Scientist: What surface does this minibinder cover on hypoxanthine DNA glycosylase from Methanosarcina barkeri?

The target sequence is: MKKQGFPPVIDENTEILILGSLPGDVSIRKHQYYGHPGNDFWRLLGSIIGEDLQSINYQNRLEALKRNKIGLWDVFKAGKREGNEDTKIKDEEINQFSILKDMAPNLKLVLFNGKKSGEYEPILRAMGYETKILLSSSGANRRSLKSRKSGWAEAFKR

The starting binder, 90 residues long, is: VSEEKIRQLREILEEFGYLDVFEEVEELIPRFTEKELKQLELAIDLMLEIKEKIRKAKDGEDKGRYKQIMRHIIEELVKFLAEVRRRIEQ

Predicted structure:
Amino acid sequence: MKKQGFPPVIDENTEILILGSLPGDVSIRKHQYYGHPGNDFWRLLGSIIGEDLQSINYQNRLEALKRNKIGLWDVFKAGKREGNEDTKIKDEEINQFSILKDMAPNLKLVLFNGKKSGEYEPILRAMGYETKILLSSSGANRRSLKSRKSGWAEAFKR
Amino acid sequence: VSEEKIRQLREILEEFGYLDVFEEVEELIPRFTEKELKQLELAIDLMLEIKEKIRKAKDGEDKGRYKQIMRHIIEELVKFLAEVRRRIEQ
């Protein structure tokens, strides 16, 4: 059925925004970005900011991101997911990124977590943001762990 | 911004139904700041890139996605142009 994305986690101090595509079923059930235990997001980000994000609760994870001026959102406001191929293009609705100018006026860098969200980076570039596309934090992307970690670290350099 | 890029921008905006909006501000381009001109040129370059992706798309799913991206880029360009117009006309 059609899934709804989460509101952005941003504030006036946000300088880096990480965009995924649409939360998976586990994340929706938990009401948490990257809630699936197989996703490496919190482990990867923790290594970059120098904090153990794996061992703390979700609220404290968000507070750590806020202290590091990092925001979270997704490209899609809504979309349908069914069977195998049905996750492609089915009633996908793109979030209205124009709110970023008001809600995160210090935002400079937008990072796309994975190839699917990265297809939409031209929209953010047209708004004047620097953009980079990250190798997905999905557990399925562990084939190049060293390269992924290095690429994430490099992308966060300002 | 080159005359050729402006011509290409006009063609894209006409196809997507936004030409009249651009024509309201086109005469003001000589009064854009260097920063505003760079932003305009970036938007045009991105639109040209997406236009090529639309042309090359092999199926309707990809073509639809790129058209959606184009519309969003155009909407951002329109907002930018309105902001510049307000600055110039203040």

Colleague: It covers a largely hydrophobic, helical patch formed by the target's Tyr120, Pro122, Ile123, Ala126 and Met127, with Ile94 on a nearby loop. Polar target residues, including Ser98, Lys101, Glu119 and Arg125, border it. The binder lays its third and fourth helices across this surface. All the structures and binding changes here are computed by a model, and none is measured.

Scientist: What happens with alanine in place of the binder's Asp62 and leucine in place of Ile69?

Colleague: That variant comes out far behind the start in the prediction, with no reliable placement on the target. On the fourth helix, Asp62 has no lasting contact, while Ile69 rests against the target's Tyr120 and Ile123. Leucine's different branching may fit poorly there, but the two mutations aren't separated.

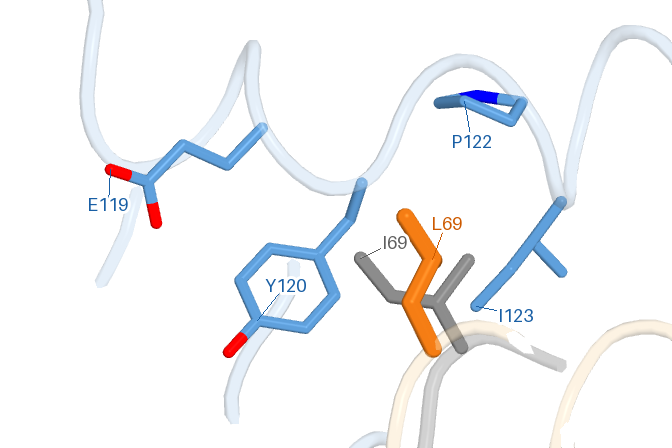
Leucine in place of Ile69 near the target's Tyr120 and Ile123, with the old side chain gray, the new one orange and target residues blue. The close-ups each come from a single predicted structure, whose polar contacts are dashed; the discussion ignores those that don't recur across predictions.

Scientist: And aspartate in place of the binder's Glu61?

Colleague: It is about level with the start by the score, so the start stays. The shorter fourth-helix acid makes a new salt bridge to the target's Lys90, but the binder's Lys79 loses its hydrogen bond and packing with the target's Ser98. These changes may cancel.

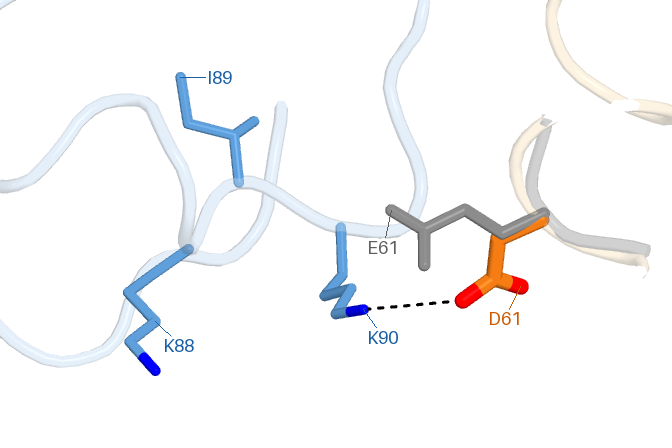
Aspartate in place of Glu61, beside the target's Lys88, Ile89 and Lys90.

Scientist: What about isoleucine in place of the binder's Ala43?

Colleague: This is expected to be a much stronger binder and becomes the running best. Alanine, on the third helix, makes no steady contact, whereas isoleucine reaches the target's Ala126. The binder's Glu76 also meets Ala126, although its His72 and Lys79 let go of the target's Ile94 and Ser98. The larger hydrophobic side chain probably fills a gap.

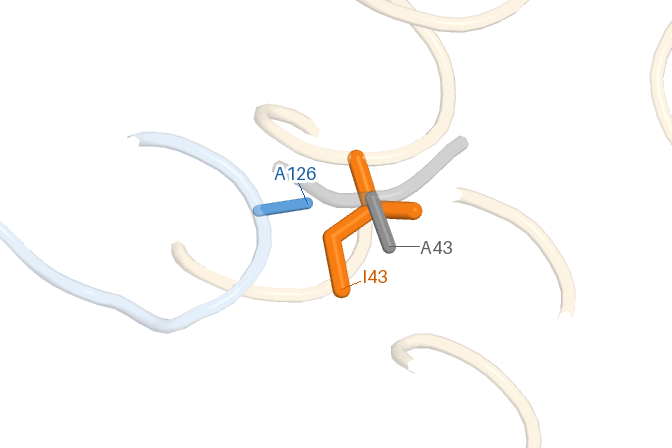
Isoleucine in place of Ala43, beside the target's Ala126.

Scientist: On that binder, how do methionine in place of Leu46 and valine in place of Ile69 fare?

Colleague: The pair is far inferior by the score. On the third helix, Leu46 touches the target's Pro122, Arg125 and Ala126, and methionine drops Ala126. Valine, though smaller, keeps isoleucine's partners, Tyr120 and Ile123. This variant alone cannot divide the blame.

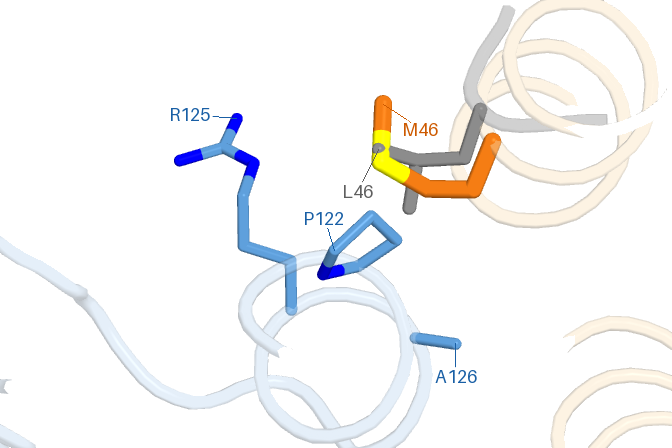
Methionine in place of Leu46, near the target's Pro122, Arg125 and Ala126.

Scientist: What does tyrosine in place of the binder's Ile73 do?

Colleague: It leaves the design much less likely to bind, by the model. Ile73, on the fourth helix, nestles against the target's Pro122, Ile123 and Ala126; with tyrosine, no dependable complex emerges. The bulky ring is probably too large for that space.

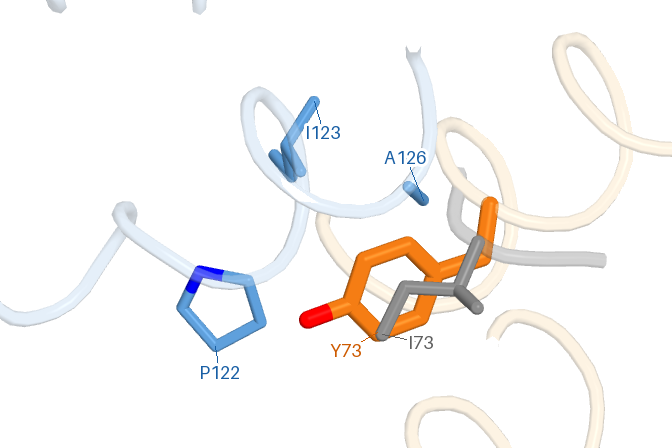
Tyrosine in place of Ile73, with the target's Pro122, Ile123 and Ala126.

Scientist: Suppose the binder has aspartate in place of Gln68 and asparagine in place of Ile69?

Colleague: It falls far behind in the prediction, and its position on the target becomes uncertain. Gln68 normally lies against the target's Ile94, and Ile69 against Tyr120 and Ile123. Short polar side chains plausibly cover these greasy residues poorly, though either mutation could be responsible.

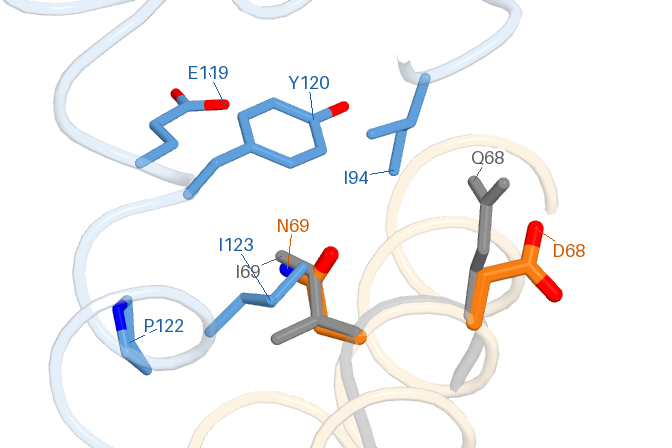
Aspartate in place of Gln68 and asparagine in place of Ile69, overlaid on the earlier design's pose near the target's Ile94, Tyr120 and Ile123.

Scientist: How about phenylalanine in place of the binder's Glu76?

Colleague: It is about as likely to bind, by the model, and isn't kept. Both side chains reach from the fourth helix to the target's Ala126 and Met127. Contacts appear elsewhere, including a salt bridge from the binder's Glu49 to the target's Arg125, without a clear predicted benefit.

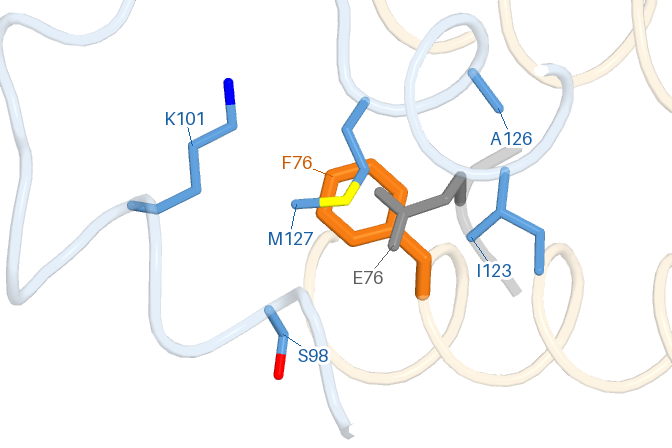
Phenylalanine in place of Glu76, near the target's Ala126 and Met127.

Scientist: And methionine in place of the binder's Leu46, by itself?

Colleague: That is expected to be a much weaker binder. Methionine here retains the target's Pro122, Arg125 and Ala126, and the binder's Leu42 gains Arg125, so the contacts don't explain the drop. Perhaps branched leucine fits more snugly than flexible methionine.

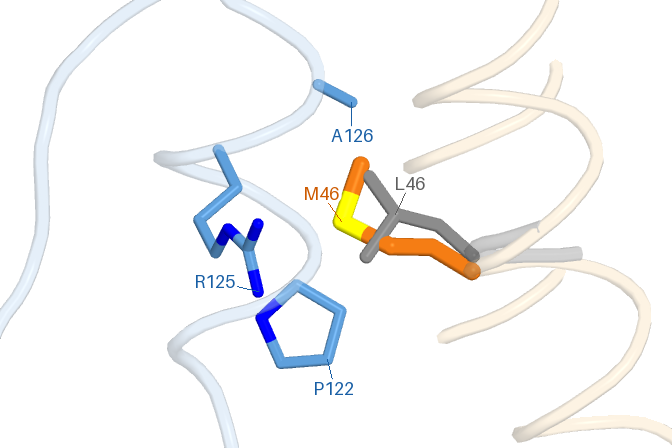
Methionine in place of Leu46, beside the target's Pro122, Arg125 and Ala126.

Scientist: What comes of alanine in place of the binder's Glu76?

Colleague: It comes out ahead in the prediction and is now the running best. Alanine still touches the target's Ala126 and Met127, while the binder's His72 and Lys79 regain the target's Ile94 and Ser98. Since phenylalanine also removes the charge without helping, small size may be what lets the helix settle.

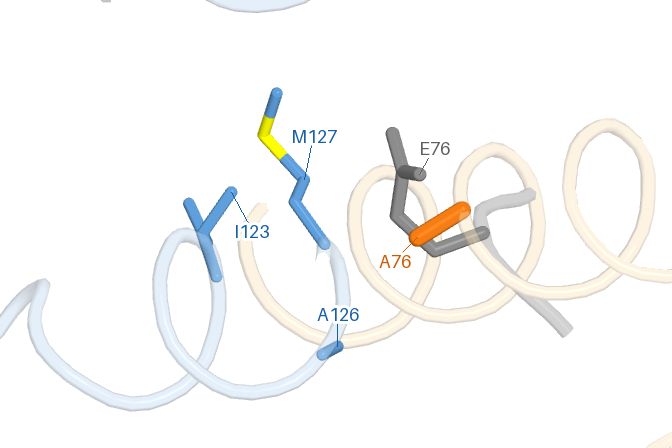
Alanine in place of Glu76, with the target's Ile123, Ala126 and Met127.

Scientist: Then what about arginine in place of that Ala76?

Colleague: By the score, it is far inferior. Arginine meets the same target residues, but the binder's Ile43 loses the target's Ala126, and Lys79 loses Ser98. A long, positively charged side chain may push the neighboring contacts apart.

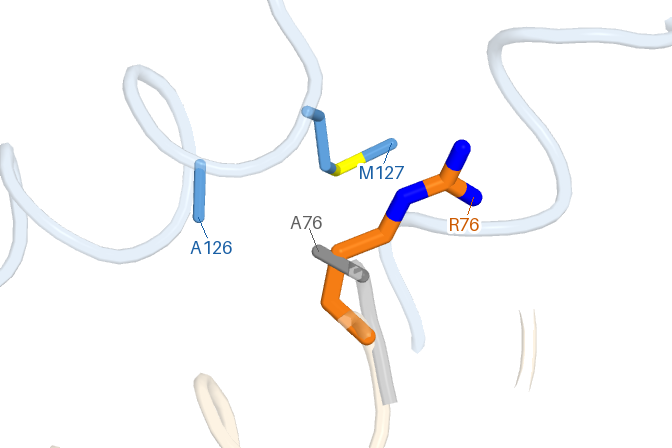
Arginine in place of Ala76, beside the target's Ala126 and Met127.

Scientist: And arginine in place of the binder's His72?

Colleague: The model makes it much less likely to bind. Either fourth-helix residue lies against the target's Ile94 and Ile123, so the contacts offer no explanation. A compact ring may suit those hydrophobic neighbors better than a full charge.

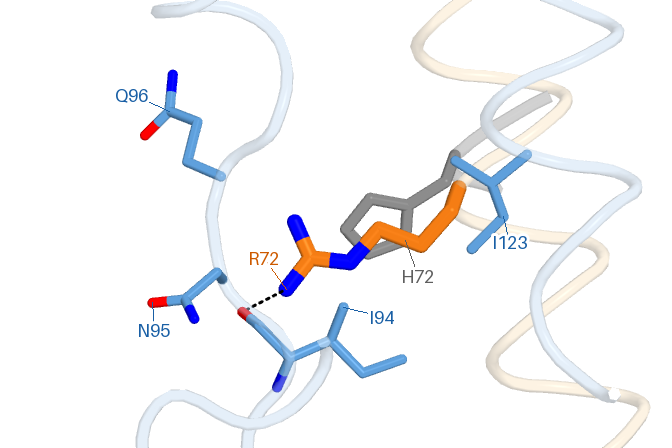
Arginine in place of His72, near the target's Ile94 and Ile123.

Scientist: How does the binder do with tyrosine in place of Ile69 and valine in place of Ile73?

Colleague: It lands far behind in the prediction. Tyrosine keeps the target's Tyr120 and Ile123, but valine loses Pro122 and Ala126 and only grazes Ile123. The binder's Leu46 and Ile50 also lose packing, despite some gains nearby, and its Glu61 approaches the target's similarly charged Asp91. Together, the mutations seem to shift how the helices sit.

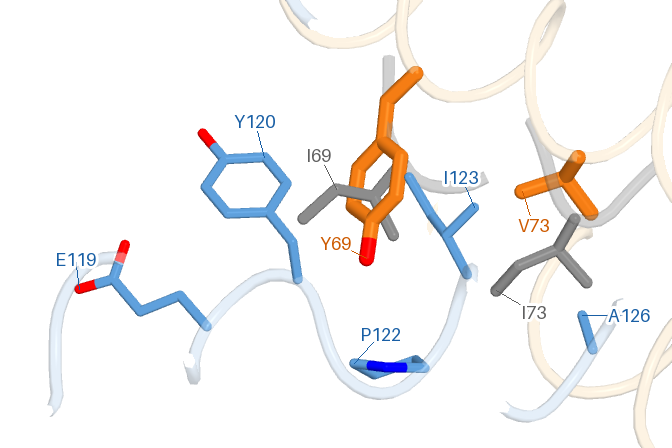
Tyrosine in place of Ile69 and valine in place of Ile73, near the target's Tyr120, Pro122, Ile123 and Ala126.

Scientist: What about glutamate in place of the binder's Ile69?

Colleague: A much weaker binder is expected, and the model finds no convincing bound arrangement. Isoleucine covers the target's Tyr120 and Ile123, where burying a negative charge, close to the target's Glu119, is probably costly.

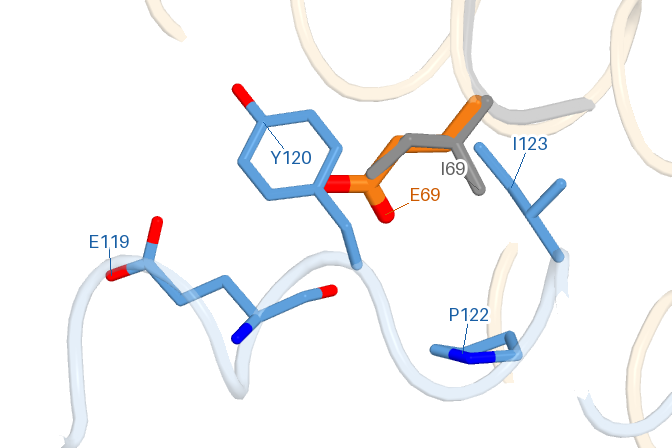
Glutamate in place of Ile69, overlaid on the earlier design's pose near the target's Glu119, Tyr120 and Ile123.

Scientist: And tyrosine in place of the binder's Gln39, with tryptophan in place of Leu42?

Colleague: This third-helix pair is far inferior by the score. Tyrosine preserves the hydrogen bond to the backbone of the target's Ala126. Tryptophan presses on the target's Arg125 and Ala126, where leucine only brushes Arg125. Despite other gains, the binder's Ile43 loses Ala126 and His72 loses Ile94, so the added bulk may displace useful packing.

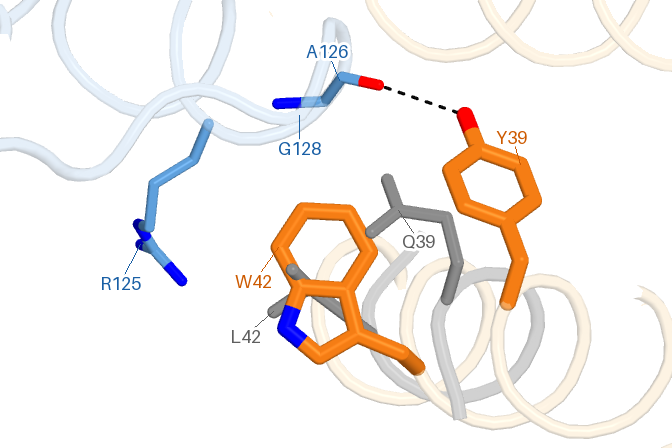
Tyrosine in place of Gln39 and tryptophan in place of Leu42, near the target's Arg125, Ala126 and Gly128.

Scientist: What happens with arginine in place of the binder's Tyr18 and leucine in place of Lys79?

Colleague: That variant is more likely to bind, by the model, and becomes the running best. Position 18, in a loop, has no stable target contact either way. On the fourth helix, leucine keeps the target's Ser98 and adds Lys101, perhaps against its hydrocarbon stem. This pair alone doesn't show which mutation matters.

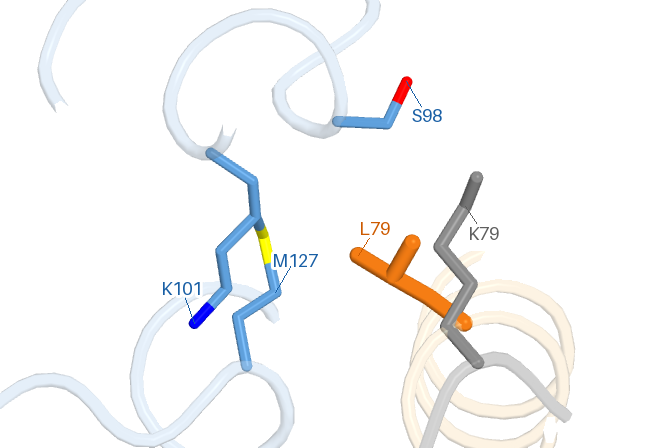
Leucine in place of Lys79, with the target's Ser98, Lys101 and Met127.

Scientist: And with tyrosine back in place of the binder's Arg18?

Colleague: The prediction is essentially unchanged, so Arg18 stays. Neither residue holds a contact with the target, which points to Leu79 as the source of the preceding gain.

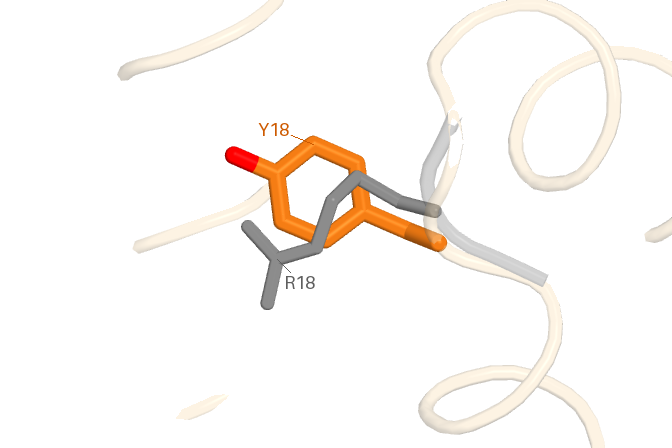
Tyrosine in place of Arg18, with no target residue close enough to draw.

Scientist: Which design is best overall?

Colleague: The one carrying Arg18, Ile43, Ala76 and Leu79. It comes out far ahead of the start in the prediction, with a confidently modelled interface.

Its sequence is: VSEEKIRQLREILEEFGRLDVFEEVEELIPRFTEKELKQLELIIDLMLEIKEKIRKAKDGEDKGRYKQIMRHIIEALVLFLAEVRRRIEQ

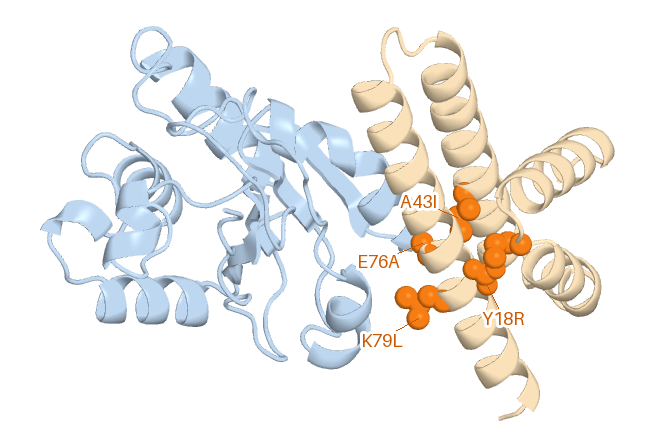
The final complex, with the target pale blue, the binder pale orange and side chains that differ from the start as orange spheres.

Scientist: So what does this target want from a binder?

Colleague: The predictions favor closely fitted hydrophobic side chains: the binder's Ile43, Leu46, Ile50, Ile69 and Ile73 over the target's Tyr120, Pro122, Ile123 and Ala126. Beside that core, they prefer histidine over arginine at binder position 72, small alanine at 76 against the target's Met127, and leucine at 79 against its Ser98 and Lys101. At the rim, the binder's Gln39 hydrogen-bonds to the target's backbone, Arg65 pairs with the target's Glu119, and Gln68 covers the target's Ile94.

The predictions argue against glutamate at binder position 69, arginine at 72 or 76, methionine at 46, tyrosine at 73, and large rings at 39 and 42 together. They favor a side chain sized to its space, since extra contacts alone need not improve a design.